The binder covers a patch of bacterial thioredoxin made up of a short helix, the loops on either side of it and an exposed tryptophan nearby. This surface combines nonpolar side chains with accessible backbone and two arginines.

Target sequence: MQDAPVCGQCGQEVLPPAPFSLTDASFERFIAKSELPVVVDFWAEWCGPCKMMAPQFAQAAKLLQGRAVLTKVETDANPQVSVRNRIRSIPTLALYRGGQEVKRQSGVMPAQELVRWIGV

Starting minibinder, 74 residues: MTREEKRKKLKEIMKKEMKKAKEEYEKKGLYGEELYYELRKRFLRATTDAFEKLETDDDEIFDELPLIMLEIYR

Predicted starting complex, target first:
């Protein structure tokens, strides 16, 4: 087992619950297999409001631990997910249940509003 | 501006920006699938910026935006 840098394979186990990334390769499998609702934050580095959304999204992930899975997709790196899900502005939050998108919302939401919007 | 005026303005902005982007990428030698995805990334940024500038969240315009992309990409 090769030693990994700080960004190695298991850093997640010592961190509090936090949103994690989905990619062009992992998105569909994860959405299809999740038993919990999945929320996706579509974002990009050039997007100022996305940076405002990020801390609210992370806070909601803590509040909803065990009740929903909060994830994110970086749209420049994952254009296939972005195209297949018809993302036309960011940030966009999308909620999936049972492998299907049930609703979406563009723009920034405070964590408390996001928790209510998710509805779990 | 009215909702209809914002929608028309957004379409004009998007057509202009995407034609410019296509010409830019073609001069750099992009074509096919690579051109498509680069245009798609530029499209997302342009729509995001335009919604901010026009202060609109008009959901009906989202139905029209894919048609602009088809016209530009060919």
């Amino acid at each position: 087992m090769q030693d990994a840098p700080v960004c190695g394979q298991c850093g997640q186990e010592v961190l509090p619950p936090a949103p994690f990334s989905l990619t062009d390769a992992s998105f569909e499998r994860f959405i299809a297999k999740s038993e919990l609702p999945v929320v996706v934050d579509f974002w990009a580095e050039w997007c100022g409001p996305c940076k405002m959304m990020a801390p609210q999204f992370a806070q909601a992930a803590k509040l909803l631990q065990g009740r929903a899975v909060l994830t994110k997709v970086e749209t420049d790196a994952n254009p296939q997910v972005s195209v297949r899900n018809r993302i036309r502005s960011i940030p966009t939050l999308a909620l999936y249940r049972g492998g299907q998108e049930v609703k979406r919302q563009s723009g920034v939401m405070p964590a408390q509003e996001l928790v209510r919007w998710i509805g779990v | 501006m009215t909702r209809e005026e914002k929608r028309k303005k957004l379409k004009e902005i998007m057509k202009k920006e995407m034609k410019k982007a296509k010409e830019e990428y073609e001069k750099k030698g992009l074509y096919g699938e690579e051109l498509y995805y680069e245009l798609r990334k530029r499209f997302l940024r342009a729509t995001t910026d335009a919604f901010e500038k026009l202060e609109t969240d008009d959901d009906e315009i989202f139905d029209e935006l894919p048609l602009i992309m088809l016209e530009i990409y060919r």

At the start, the binder's second helix made most of the contacts. Its Tyr37 and Arg40 lay on the target's short helix, its Leu44, Thr47 and Thr48 followed the target loop from Ile87 to Ile90, and its Arg45 rested on target Trp46. Nothing was measured in a lab: all structures were computed, and each effect was judged by how a prediction model scored the interface. Each step edited the template, meaning the best binder up to that point.

## Step 1: positions 45 and 52

Changing arginine 45 to tryptophan and glutamate 52 to serine had a large negative predicted effect. Binder Arg45 had rested on target Trp46, while binder Glu52 only grazed target Pro49. The variant could not be placed reliably, so its contacts were unknown. A rigid ring may have fitted against the target's tryptophan less well than a flexible arginine.

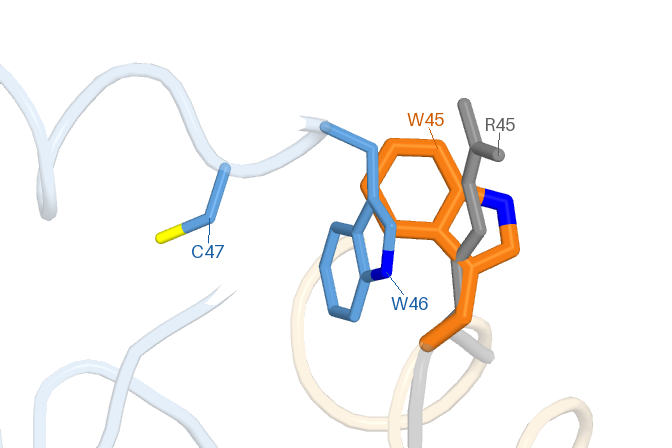
Arginine 45 (old side chain, gray) to tryptophan (new, orange), overlaid on the template's pose beside target Trp46 and Cys47 (blue). Dashes in these pictures mark polar contacts in a single prediction; the text follows the consensus of the predictions, so the two can differ.

## Step 2: positions 40 and 65

With arginine 40 to tryptophan and leucine 65 to tryptophan, the design scored below the template. Binder Arg40 had touched target Val83, and binder Leu65 had no consistent partner. The new binding mode was uncertain, and either bulky ring could have been responsible.

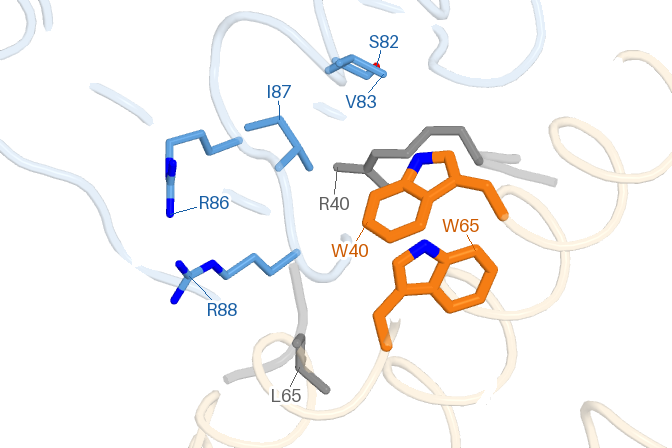
Arginine 40 and leucine 65, each to tryptophan, with target Val83, Arg86 and Arg88.

## Step 3: positions 40, 44 and 66

Arginine 40 to glutamine, leucine 44 to phenylalanine and proline 66 to lysine made predicted affinity fall sharply. Binder Leu44 had sat centrally, against target Thr75 and the loop from Ile87 to Ile90. No dependable complex emerged. Crowding by the larger phenylalanine was one plausible cause.

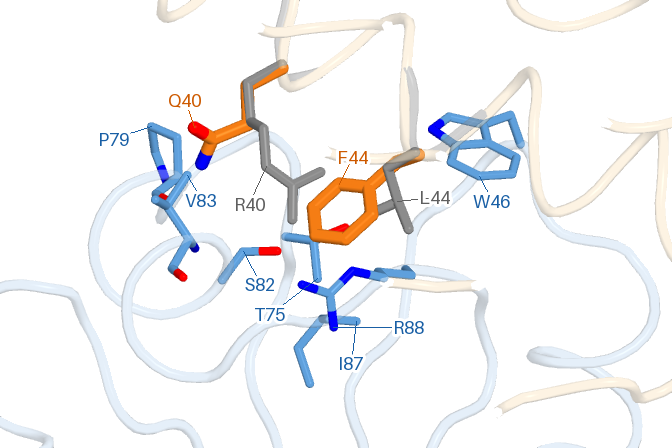
Leucine 44 to phenylalanine and arginine 40 to glutamine, overlaid on the template's pose near target Thr75, Val83 and Ile87.

## Step 4: positions 40, 48 and 62

The variant with arginine 40 to histidine, threonine 48 to asparagine and phenylalanine 62 to leucine scored far below the template. Binder Thr48 had touched target Trp46 and Ile90 and hydrogen-bonded to the latter's backbone. Asparagine lacks threonine's methyl group and may have served this double role poorly, though the model gave no trustworthy placement to check.

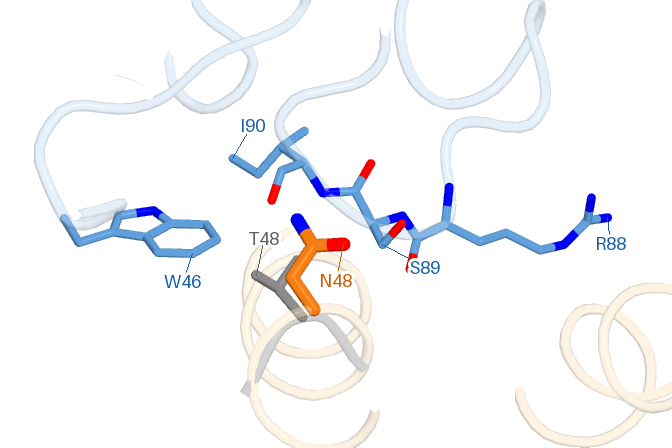
Threonine 48 to asparagine, overlaid on the template's pose near target Trp46 and Ile90.

## Step 5: positions 37, 41 and 47

For tyrosine 37 to glycine, lysine 41 to arginine and threonine 47 to glutamine, the predicted effect was strongly negative. Binder Tyr37 had covered target Pro79, Gln80 and Val83, while the other two had met target Asp76 and the Arg88 backbone. Glycine offers no such cover and tends to loosen helices, which may explain why docking became uncertain.

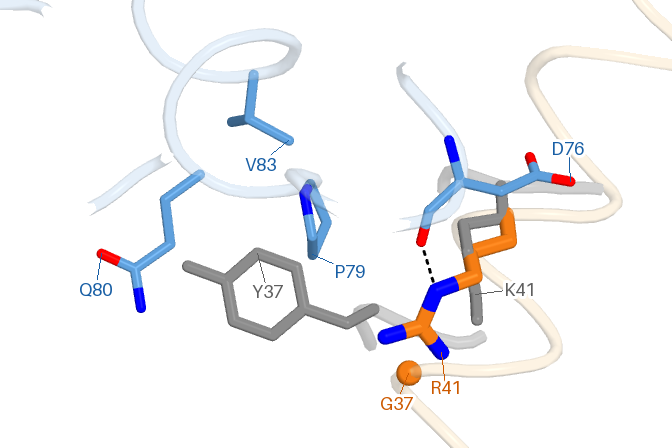
Lysine 41 to arginine and tyrosine 37 to glycine, with target Asp76, Pro79, Gln80 and Val83.

## Step 6: positions 36 and 44

After tyrosine 36 to leucine and leucine 44 to phenylalanine, predicted affinity fell steeply. Binder Tyr36 had only brushed target Val83, so the central Leu44 seemed the likelier loss. Both variants with phenylalanine there lacked a reliable placement, although neither tested it alone.

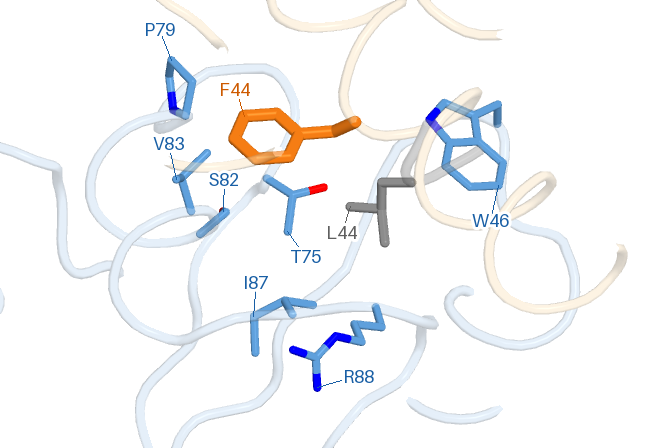
Leucine 44 to phenylalanine among target Trp46, Thr75, Ile87 and Arg88.

## Step 7: positions 41 and 62

Lysine 41 to glycine with phenylalanine 62 to methionine scored far below the template. Binder Lys41 had lain against target Asp76, and binder Phe62 against target Arg88. The new contacts could not be determined, but removing a positive side chain beside an aspartate probably cost something.

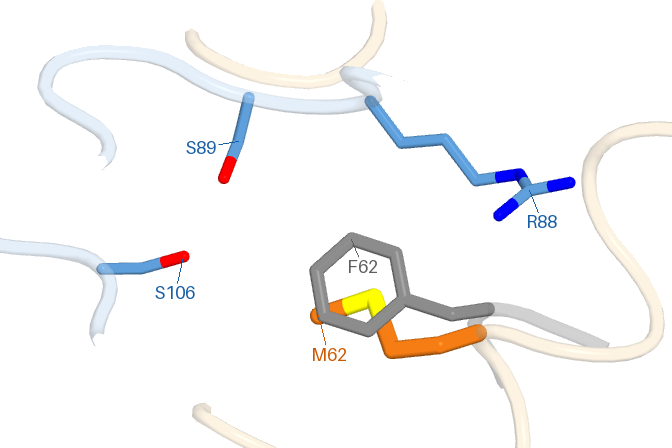
Phenylalanine 62 to methionine, overlaid on the template's pose near target Arg88, Ser89 and Ser106.

## Step 8: positions 41 and 65

The predicted effect of lysine 41 to histidine and leucine 65 to aspartate was negative. The model found no settled arrangement. Histidine, shorter and mostly neutral, may have suited target Asp76 less well than lysine, or the new aspartate may have disturbed the binder's third helix.

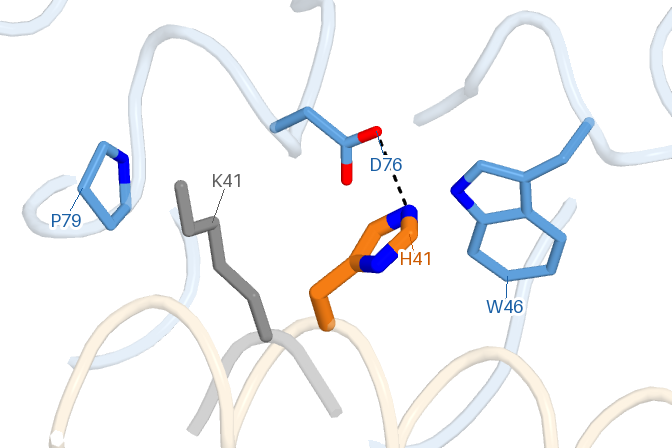
Lysine 41 to histidine, with target Trp46, Asp76 and Pro79.

## Step 9: positions 59 and 66

With aspartate 59 to methionine and proline 66 to glutamate, predicted affinity rose sharply. Neither old residue had held a steady contact. Now binder Met59 lay against target Arg88, and binder Glu66 formed a salt bridge with target Arg86. The binder shifted, so that its Asp63 also paired with Arg86, its Phe62 touched that arginine, and its Thr48 reached target Ser89.

Charge pairing probably helped, and removing a proline may have steadied the third helix, but the two edits could not be credited separately. Both entered the template.

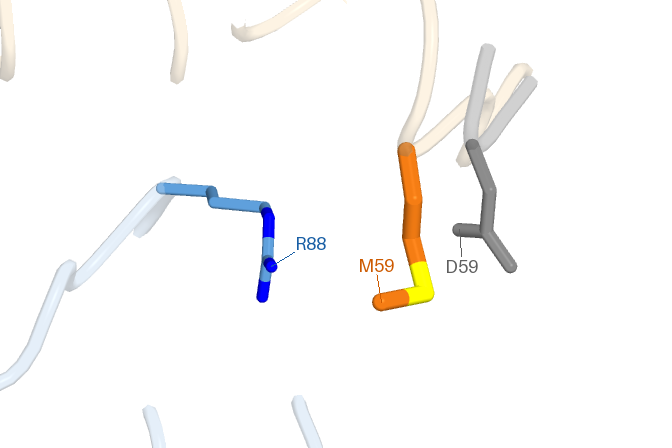
Aspartate 59 to methionine beside target Arg88, with the old binder overlaid on the new pose.

## Step 10: positions 48, 59 and 66

Threonine 48 to asparagine, methionine 59 to glutamate and glutamate 66 to phenylalanine together scored far below the new template. No convincing complex was predicted. Phenylalanine could not keep the salt bridge to target Arg86, and asparagine may again have fitted poorly between target Trp46 and Ile90.

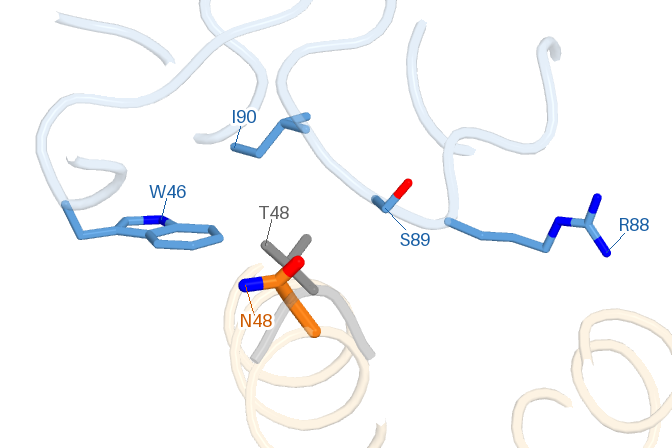
Threonine 48 to asparagine, with target Trp46, Ser89 and Ile90.

## Step 11: positions 40, 45 and 47

Changing arginine 40 to tyrosine, arginine 45 to isoleucine and threonine 47 to aspartate had a strongly negative predicted effect. The old residues had met target Val83, Trp46 and the Arg88 backbone, respectively. As in step 1, binder Arg45 was replaced and the placement became unreliable, hinting that its long side chain mattered.

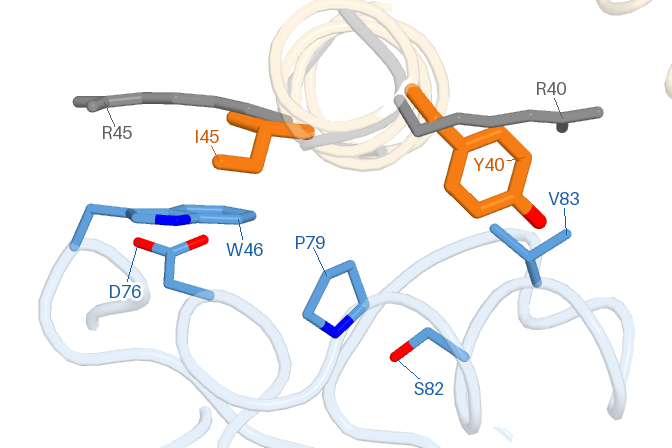
Arginine 40 to tyrosine and arginine 45 to isoleucine, overlaid on the template's pose near target Trp46 and Val83.

## Step 12: positions 37, 40 and 62

The design with tyrosine 37 to leucine, arginine 40 to histidine and phenylalanine 62 to leucine scored above the template. Binder Leu37 covered target Pro79, Gln80 and Val83, whereas the tyrosine had by then lost Val83. Binder His40 kept the contact with Val83, added target Ser82 and hydrogen-bonded to the target's Ile87 backbone. Binder Leu62 held target Arg88 but gave up Arg86.

Nearby, binder Lys41 gained a hydrogen bond to the target's Asp76 backbone, while binder Met59 left Arg88. The smaller side chains may have let the helices settle closer. All three edits were kept. Two had also appeared in step 4, which pointed toward the asparagine as the problem there, although the template had since changed.

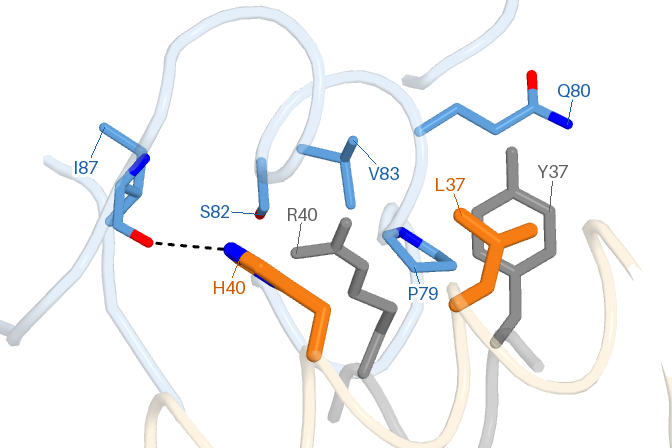
Tyrosine 37 to leucine and arginine 40 to histidine, with target Pro79, Ser82, Val83 and Ile87.

## Step 13: positions 37, 47 and 62

Leucine 37 to glutamine, threonine 47 to arginine and leucine 62 to tyrosine brought a large fall in predicted affinity. Binder Gln37 reached only target Pro79, and binder Tyr62 met target Ser89 instead of Arg88. Binder Arg47 preserved the backbone hydrogen bond to Arg88, but its neighbour Thr48 lost target Ile90. Thinner nonpolar cover of the target's helix probably contributed.

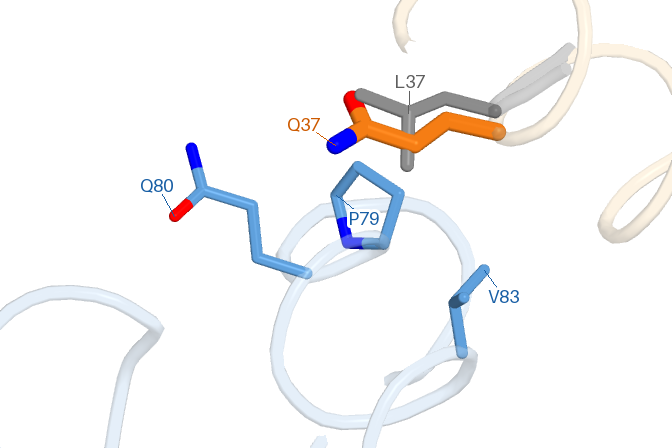
Leucine 37 to glutamine, with target Pro79, Gln80 and Val83.

## Step 14: positions 40, 48 and 62

For histidine 40 to phenylalanine, threonine 48 to histidine and leucine 62 to phenylalanine, the predicted effect was large and negative. Binder Phe40 occupied the histidine's site without its hydrogen bond. Binder His48 kept target Trp46 but traded Ile90 for Cys47 and Pro49, while binder Phe62 touched target Arg88 and Ser89. Hydrogen bonds to the target's backbone disappeared at Asp76, Ile87, Arg88 and Ile90, and the added packing apparently did not compensate.

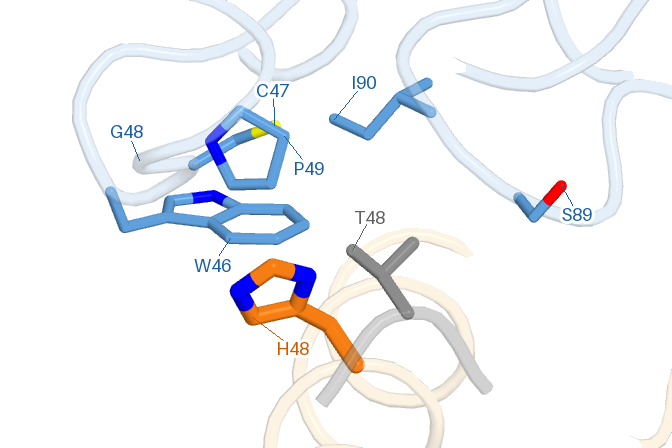
Threonine 48 to histidine, with target Trp46, Cys47, Pro49 and Ile90.

## Step 15: positions 37, 41 and 66

Combining leucine 37 to glycine, lysine 41 to tyrosine and glutamate 66 to tryptophan scored far below the template. The variant's position on the target was unresolved. The old side chains had covered the target's helix, bonded to its Asp76 backbone and paired with its Arg86 and Arg88, so any of the three losses could have mattered.

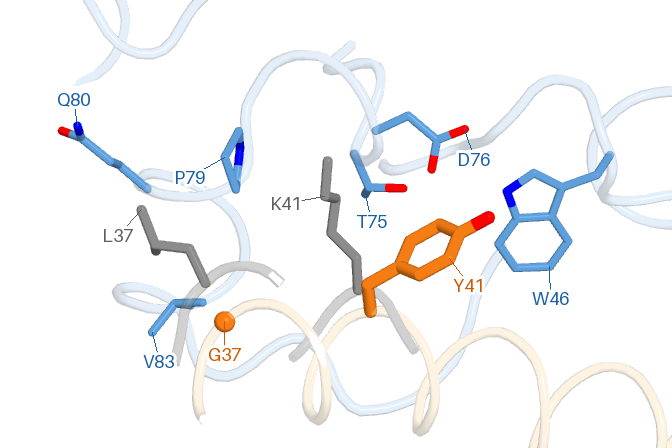
Lysine 41 to tyrosine and leucine 37 to glycine, with target Asp76, Pro79 and Val83.

## Step 16: positions 47 and 53

After threonine 47 to valine and lysine 53 to leucine, predicted affinity rose. The threonine had hydrogen-bonded to the target's Arg88 backbone, whereas valine only skimmed Arg88 and Ser89. Binder Thr48 lost target Ile90, and position 53 had no lasting target contact before or after. The contacts did not explain the gain. Both edits were kept.

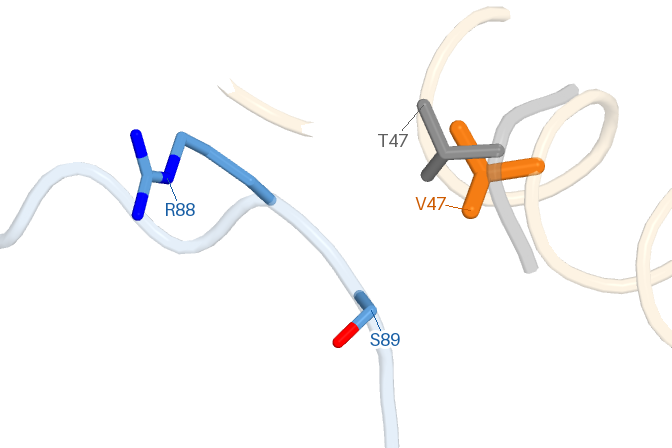
Threonine 47 to valine, with target Arg88 and Ser89.

## The resulting design

The best design carried the edits of steps 9, 12 and 16. It scored far above the start, and its interface was predicted with confidence.

Final sequence: MTREEKRKKLKEIMKKEMKKAKEEYEKKGLYGEELYLELHKRFLRAVTDAFELLETDDMEILDELELIMLEIYR

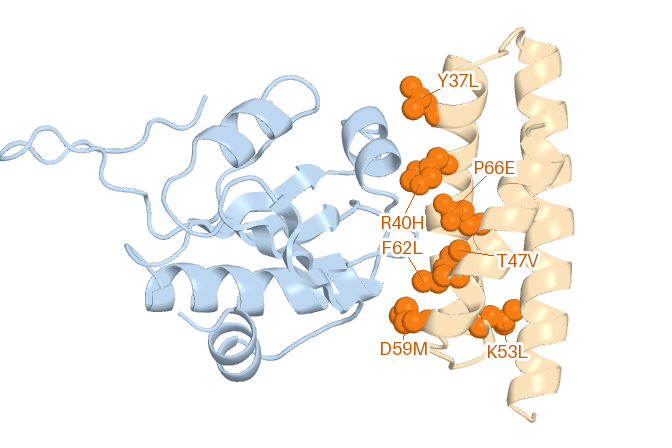
The final complex, with the target pale blue, the binder pale orange and side chains that differ from the start as orange spheres.

## What the predictions favored

Because edits always came in groups, single-position preferences remained inferences. On the binder's second helix, the predictions favored leucine at 37 over the target's helix, histidine at 40 to reach the target's Ile87 backbone, and lysine at 41 beside target Asp76. Around target Trp46, they favored keeping the binder's aliphatic Leu44, long Arg45 and small Thr48. Binder position 47 accepted a small branched side chain without needing a hydrogen bond.

On the third helix, the predictions favored acidic residues at 63 and 66 facing target Arg86 and Arg88, with nonpolar side chains at 59 and 62. They went against designs with glycine at 37 or 41, phenylalanine at 44, asparagine or histidine at 48, or proline or an aromatic ring in place of glutamate at 66.